Scientist: The target is glutamate-1-semialdehyde 2,1-aminomutase from Cryptococcus neoformans var. grubii.

Target sequence: MKKFDAREEGAISHGRTFNNSPLTMVAGATAMERILTEDALKNLNALGDWMKEEINKMFTSDESPFLMTGLGSINQFHCTLSSNQNQVLDLLFFNLLERGFWITERGLVSLSFAMTEEDVQRFIVASVEATQKVKATLK

Starting minibinder: PSLDELIRRARRRAAEALRRRAEEEIDDEWPRVALEEIRSPRGYRMELAIYRSPEGRVRLFALGAN

Predicted complex (target, then binder):
């Protein structure tokens, strides 16, 4: 009856989006696939660094109550206000979720290998919009 | 409105948006394969639905946040 492993396709990535990209079917491993995996990791970390830089440029321009720190594919939103930081991060969390991006409630962003440069571009846009909405909501 | 009320409103909007996206993407003929519940330290709960397309591809969607 069941060929489905309970763990096979149920995993959740905090960087996963609702962009409708299908899960990748894995062909057999080769030396070329191993090299591509190493390059893929370098590219993912470069995307994460680029994402952080672009988001922070916009946060500075917007005088946003947020900033992003991190290295490579792992980044963190922080609330820069003097109080209510957890509640403000909760607002950000749900505003990003509304736009199709599920981060952690603490503001952690972990990019996955399923994400493309286009996905990261959309996340940058969503992050700017979500933080602008939060700022306006707090006004 | 209080921050808690603003958060509840944002949560409702997010849940509605996720449900709408799932309805737009998931065909009525796609069987749901699994339902998982993820809980956060802050007490939010998220339900994940796993769907299987006729071609055998698997989709993950958040059905809502409590």
């Amino acid at each position: 009856m069941k060929k489905f492993d309970a763990r096979e396709e149920g995993a959740i990535s905090h960087g996963r989006t609702f962009n409708n990209s299908p899960l990748t079917m894995v062909a057999g491993a080769t030396a070329m696939e191993r090299i591509l995996t190493e390059d893929a990791l370098k590219n993912l970390n470069a995307l994460g660094d680029w994402m952080k830089e672009e988001i922070n440029k916009m946060f500075t321009s917007d005088e946003s109550p947020f900033l992003m720190t991190g290295l490579g594919s792992i980044n963190q939103f922080h609330c820069t206000l003097s109080s209510n930081q957890n509640q403000v991060l909760d607002l950000l969390f749900f505003n990003l979720l509304e736009r199709g991006f599920w981060i952690t409630e603490r503001g952690l962003v972990s990019l996955s290998f399923a994400m493309t440069e286009e996905d990261v571009q959309r996340f940058i846009v969503a992050s700017v919009e979500a933080t602008q909405k939060v700022k306006a909501t707090l006004k | 409105p209080s921050l808690d009320e603003l958060i509840r409103r944002a949560r409702r909007r997010a849940a509605e948006a996720l449900r709408r996206r799932a309805e737009e993407e998931i065909d009525d003929e796609w069987p749901r394969v699994a339902l998982e519940e993820i809980r956060s330290p802050r007490g939010y709960r998220m339900e994940l639905a796993i769907y299987r397309s006729p071609e055998g591809r698997v989709r993950l969607f958040a059905l809502g946040a409590n």

Every structure and binding outcome we discuss is a computational prediction, not a measurement.

What happens with binder mutations S40→T, in the first strand, and P41→L, in the adjoining loop?

Colleague: The pair is predicted to improve binding and gives the best design so far. T40 still touches target E105 but loses serine's hydrogen bond to it. Where proline only grazed E105, leucine rests against target R106. The binder shifts, bringing its M46 onto target F94 and its L60 onto target W102, so added nonpolar packing may outweigh the lost bond.

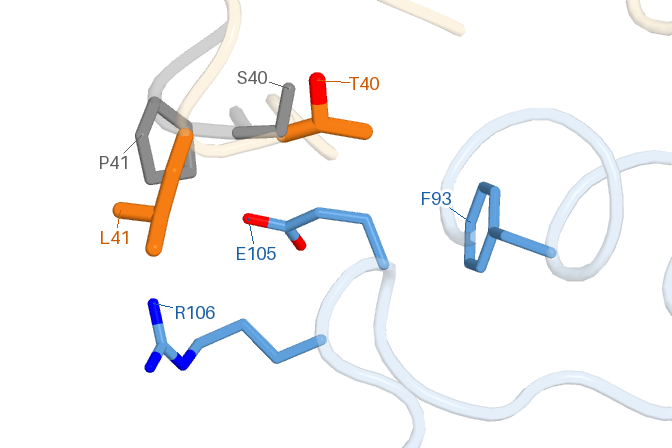
S40→T and P41→L, with old side chains gray, new ones orange, and target F93, E105 and R106 blue. Only one of the repeated predictions is pictured each time, with dashes for its possible hydrogen bonds; the text counts only contacts that most of the models share.

Scientist: Building on that, what about D28→V in a loop, with T40→R?

Colleague: The calculation disfavors this mutant. Position 28 has no stable target contact either way, while arginine loses threonine's contact with target E105, and the binder sits differently. The long side chain may fit poorly here.

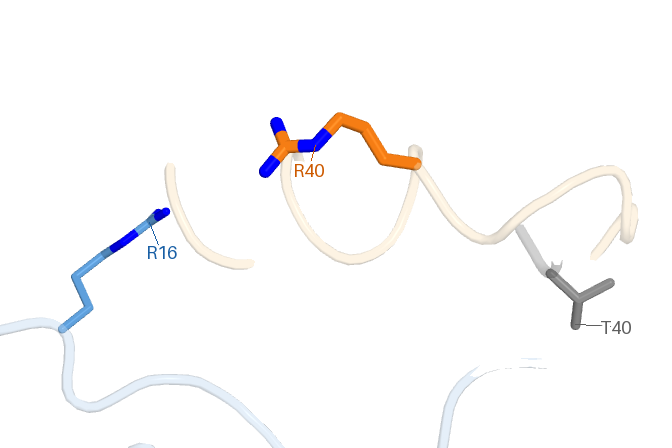
T40→R, shown with target R16.

Scientist: And A10→F in the helix, with Y51→L in the second strand?

Colleague: They are predicted to impair binding. Alanine only brushed the target, whereas phenylalanine presses against its L91, N95 and T137. Binder position 51 stays out of the interface. The pose changes, so the ring may gain its contacts at the expense of the overall fit.

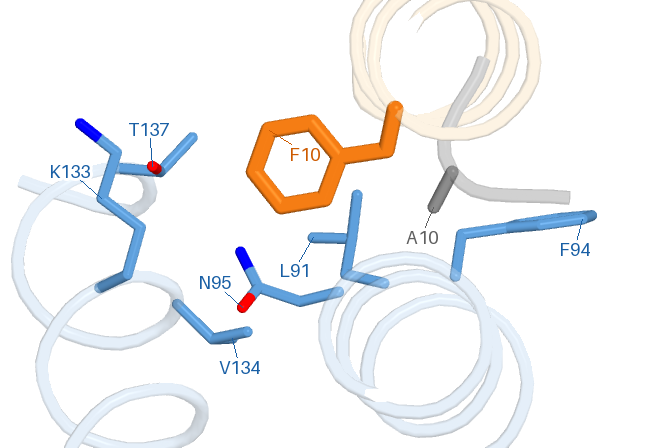
A10→F among target L91, F94, N95, K133, V134 and T137.

Scientist: What do the helix mutations R11→M and A14→N do?

Colleague: They are strongly disfavored by the calculation. Binder R11 lay against target F94, and A14 against target L97 and E98. The mutant cannot be placed reliably, so its contacts are unknown. Crowding at position 14 is one possible cause.

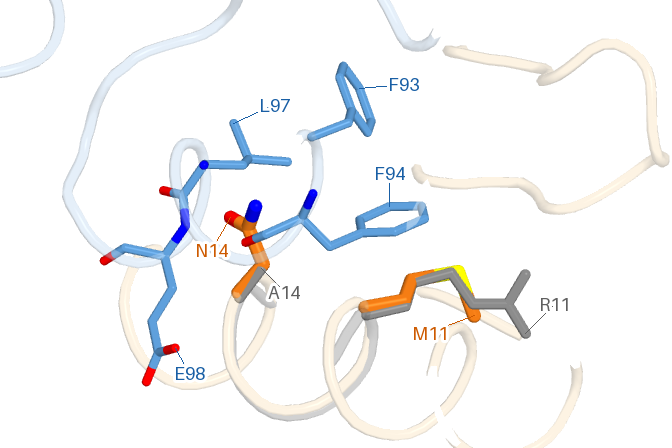
R11→M and A14→N overlaid on the earlier pose, with target F93, F94, L97 and E98.

Scientist: How about L18→Y in the helix, with T40→E?

Colleague: This mutant is predicted to impair binding. Tyrosine keeps leucine's contact with target L97 and reaches G100, but glutamate hardly meets target E105, perhaps because their negative charges repel. Binder L41 also trades target R106 for F93.

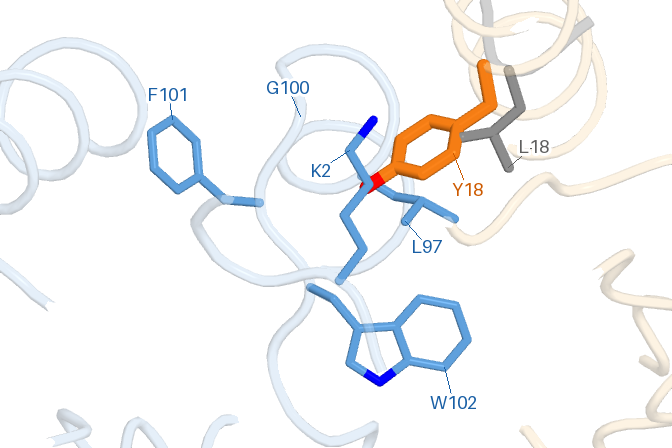
L18→Y beside target L97, G100, F101 and W102.

Scientist: What about L18→K, with F61→I in the third strand?

Colleague: The calculation disfavors that heavily, and no dependable pose emerges. Binder F61 had no lasting target contact, whereas L18 touched target L97. A charged lysine is plausibly a poor partner for that leucine, though losing F61 could also disturb the binder's fold.

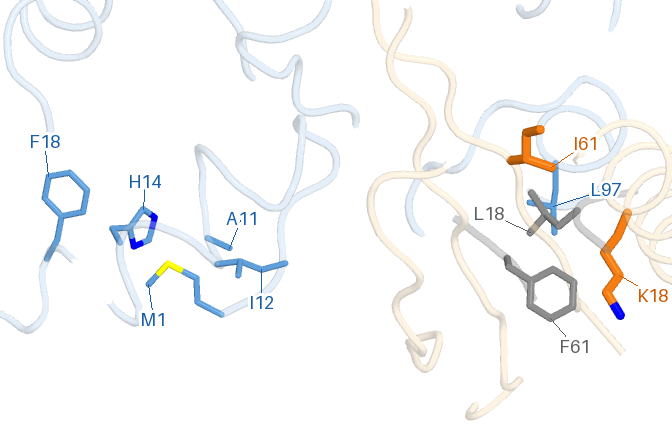
L18→K and F61→I, with target M1, A11, I12, H14, F18 and L97.

Scientist: And L41→I, with A62→G in the third strand?

Colleague: Predicted binding is about unchanged, so neither is kept. Isoleucine retains target R106 and adds N86, L89 and E105, while binder residues 40 to 42 gain hydrogen bonds to target D90. Position 62 stays clear of the target. The contacts don't explain why these gains bring no benefit.

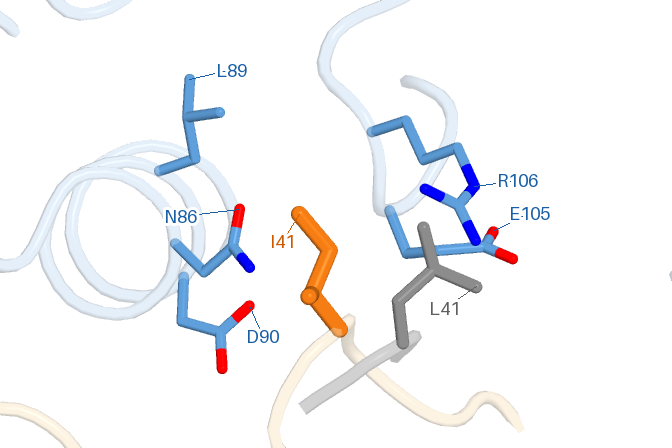
L41→I with target N86, L89, D90, E105 and R106.

Scientist: Back in the helix, what happens with R11→V and A14→R?

Colleague: Together they are predicted to impair binding severely. The old residues lay against target F94, L97 and E98, but the mutant's placement is too uncertain to say what the new ones touch. Arginine could in principle pair with E98, yet it may be too bulky for the space alanine occupies. Valine also suits helices poorly, so either mutation could contribute.

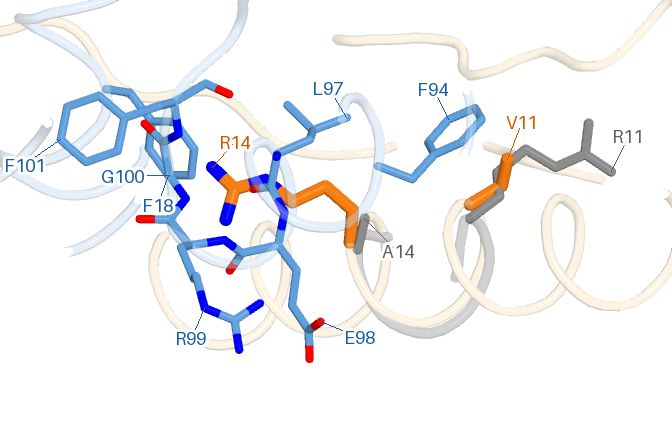
R11→V and A14→R overlaid on the earlier pose, with target F94, L97, E98 and R99.

Scientist: What comes of E23→Q in the helix and V58→A in the third strand?

Colleague: The calculation is essentially indifferent, and the best design so far stands. Binder V58 only skimmed target A27, and neither new residue holds a target contact. A shift lets binder T40 hydrogen-bond to target D90, again without a net gain.

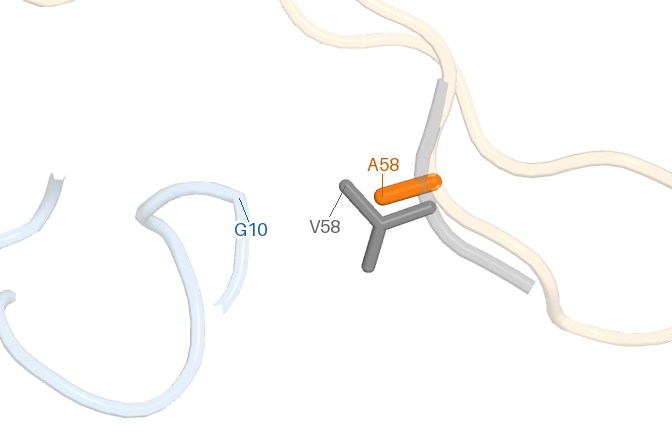
V58→A, shown with target G10.

Scientist: How does L18→F fare with D28→A?

Colleague: It is disfavored by the calculation. Like tyrosine, phenylalanine touches target L97 and G100, and position 28 remains uninvolved. Binder T40 gains target F93, but binder M46 leaves target F94. Both aromatic mutants suggest that leucine fits better at 18, although each carries a second mutation.

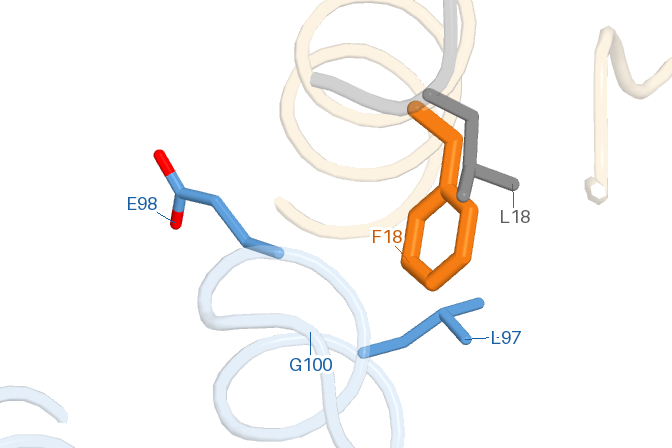
L18→F beside target L97, E98 and G100.

Scientist: What about two loop mutations, D28→E and R42→I?

Colleague: They leave predicted binding much as it was and are not carried forward. Binder R42 formed a salt bridge with target D90 and a hydrogen bond to the backbone of target N86. Isoleucine gives up both and, in a different pose, leans on target F93, which may make up for the loss. Position 28 still has no persistent contact.

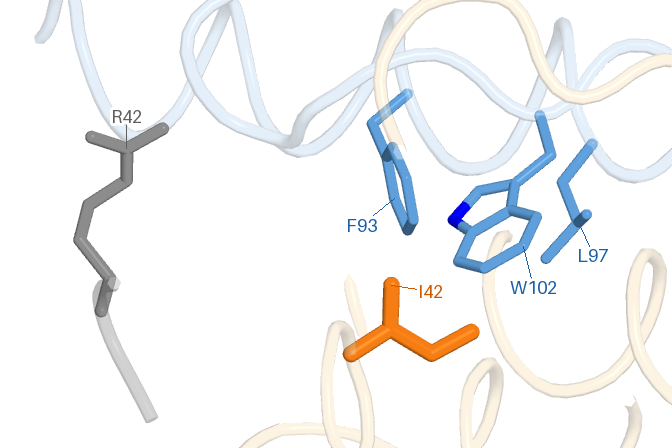
R42→I with target F93, L97 and W102.

Scientist: And R42→T, with V33→I in the first strand?

Colleague: This mutant is favored by the calculation and becomes the best design so far. Threonine loses the salt bridge but hydrogen-bonds to target D90 through both side chain and backbone, while nestling against target N86 and Q87. As the binder shifts, its T40 also bonds to D90 and meets target F93, and its L41 reaches target L89, though its D4 loses a hydrogen bond to Q87. A short polar residue may let the loop settle closer around D90. Position 33 holds no target contact before or after, but an effect through the fold can't be excluded.

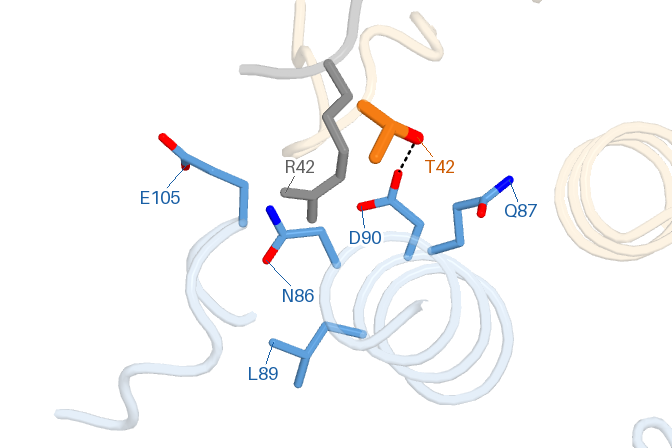
R42→T among target N86, Q87, L89, D90 and E105.

Scientist: From that design, what do R21→Y in the helix and E36→D in the first strand do?

Colleague: They are predicted to impair binding. Binder R21 donated a hydrogen bond to the backbone of target E98, whereas tyrosine merely grazes target E98, R99 and G100. Binder E36 rested on target W102, a contact the shorter aspartate lacks. The binder adopts another pose, and either loss could be responsible.

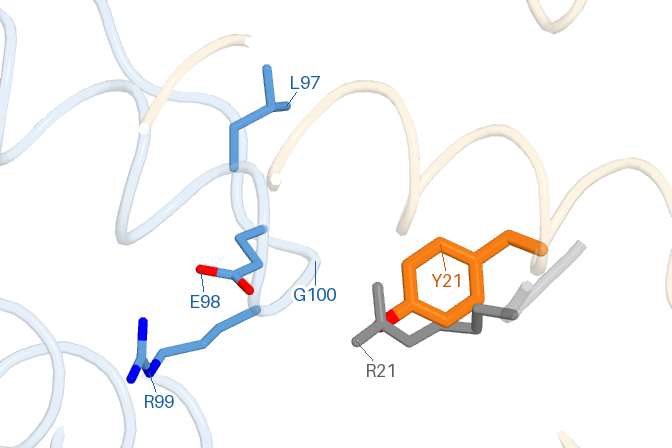
R21→Y near target L97, E98, R99 and G100.

Scientist: What if L18→A is combined with L41→I?

Colleague: The calculation strongly disfavors the combination. Alanine no longer reaches target L97. Leucine at 41 had touched target N86, L89, E105 and R106 and bonded to D90 through its backbone; isoleucine is left with a backbone hydrogen bond to E105. Some hydrogen bonds appear elsewhere, but the first strand loses contacts with target D90, F93 and W102. Since L41→I was tolerated earlier, the smaller residue at 18 is the likelier cause, though the loop has changed since then.

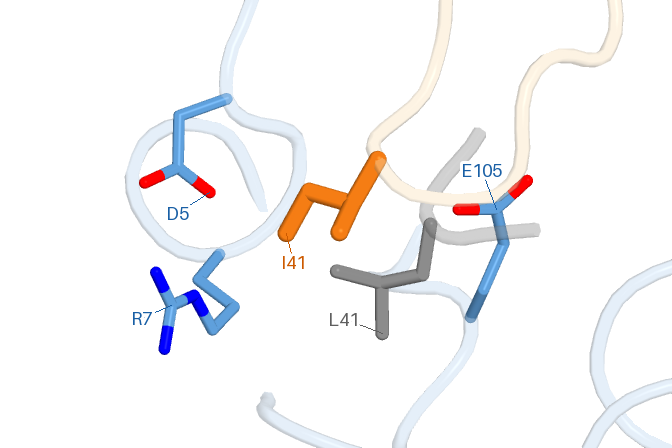
L41→I, shown with target D5, R7 and E105.

Scientist: How about R11→M, with R39→T in the first strand?

Colleague: The prediction hardly moves, so the best design so far stays. Methionine lies against target F94 as arginine did, and position 39 only skims target E105 either way. Binder I38 gains a contact with E105, while T42 loses some packing against target D90. Methionine being tolerated here suggests that A14→N was the main trouble in their earlier pairing.

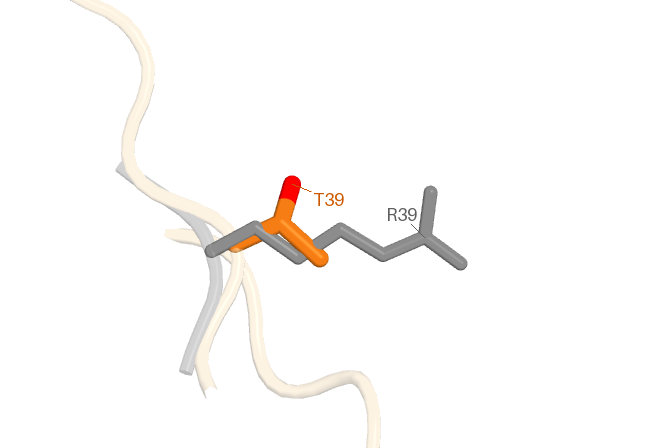
R39→T, with no target residue near enough to be drawn.

Scientist: What about A10→G and R21→P, both in the helix?

Colleague: This pair is predicted to impair binding greatly, and there is no trustworthy pose to inspect. Binder A10 lightly touched target L91, F94 and N95, and R21 bonded to the backbone of target E98. Glycine makes a helix more flexible and proline interrupts its backbone hydrogen bonds, so the helix itself may be weakened.

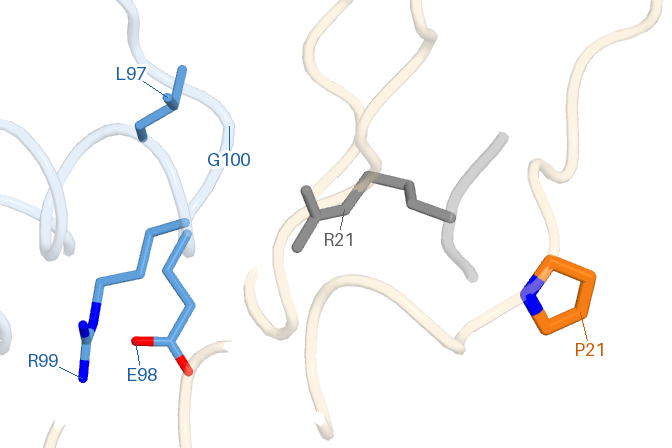
R21→P overlaid on the earlier pose, with target L97, E98, R99 and G100.

Scientist: And A14→D with R21→N?

Colleague: That mutant is heavily disfavored by the calculation, which again cannot settle on a placement. Binder A14 was tucked against target F94, L97 and E98, where aspartate would put a negative charge beside two nonpolar residues and another acid. Asparagine may also be too short to replace arginine's bond to the E98 backbone. All the mutants with a larger residue at 14 fare badly, which suggests a tight space, although none changes that position alone.

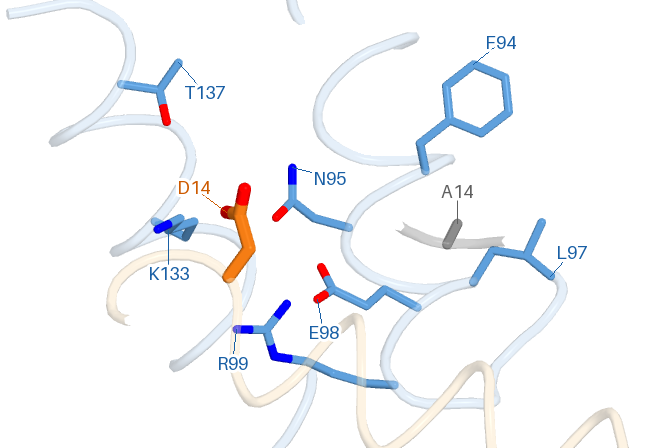
A14→D overlaid on the earlier pose, with target F94, N95, L97 and E98.

Scientist: What happens with L6→I and R11→M in the helix?

Colleague: They are predicted to improve binding, and both are kept. Isoleucine retains leucine's contact with target T137 and adds target L91, while methionine takes arginine's place on target F94. With a shift in pose, binder Y44 comes against target D90, as I7 and T42 lose their packing there. R11→M was part of a neutral mutant before, so the added nonpolar contact at 6 is a plausible source of the gain, but the two may act together.

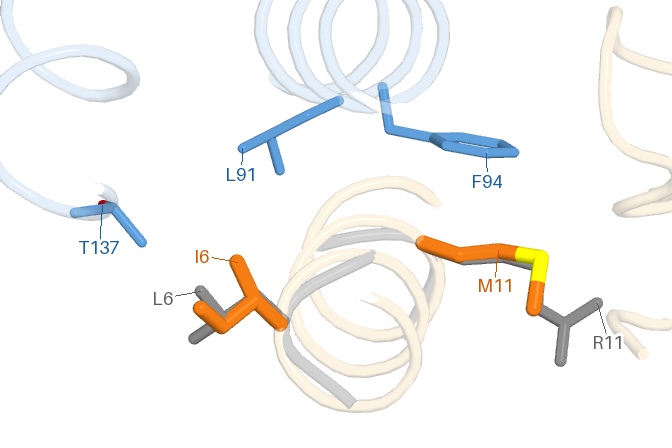
L6→I and R11→M with target L91, F94 and T137.

Scientist: Which design comes out best overall?

Colleague: This last one, which the calculation favors by a wide margin over the start, with a confidently predicted interface. It carries L6→I, R11→M, V33→I, S40→T, P41→L and R42→T.

Final minibinder: PSLDEIIRRAMRRAAEALRRRAEEEIDDEWPRIALEEIRTLTGYRMELAIYRSPEGRVRLFALGAN

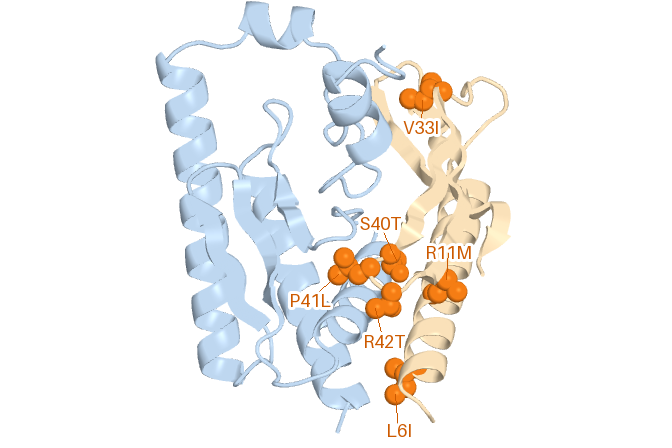
The final complex, with the target pale blue, the binder pale orange, and side chains that differ from the start as orange spheres.

Scientist: So what does this target want from a binder?

Colleague: The predictions favor a helix with a nonpolar face along target L91, F94 and L97. Binder I6, I7 and M11 supply much of it, though arginine also serves at 11. Alanine appears to suit 10 and 14, and leucine suits 18. At the edge, binder R13 forms a salt bridge with target E98.

They also favor a loop fitted around target D90, with short, hydrogen-bonding threonines at 40 and 42 and a leucine at 41 against target N86, L89, E105 and R106. The binder's strands complete the interface: I38, Y44 and M46 cover target F93, F94 and L97, while E36, L48, I50 and L60 gather around target W102.

The mutants they disfavor point to what to avoid: larger residues at 10 or 14, a tiny, charged or aromatic residue at 18, long charged side chains at 40, the loss of arginine at 21, and glycine or proline within the helix. Since the mutations all come in pairs, each of these preferences is an inference.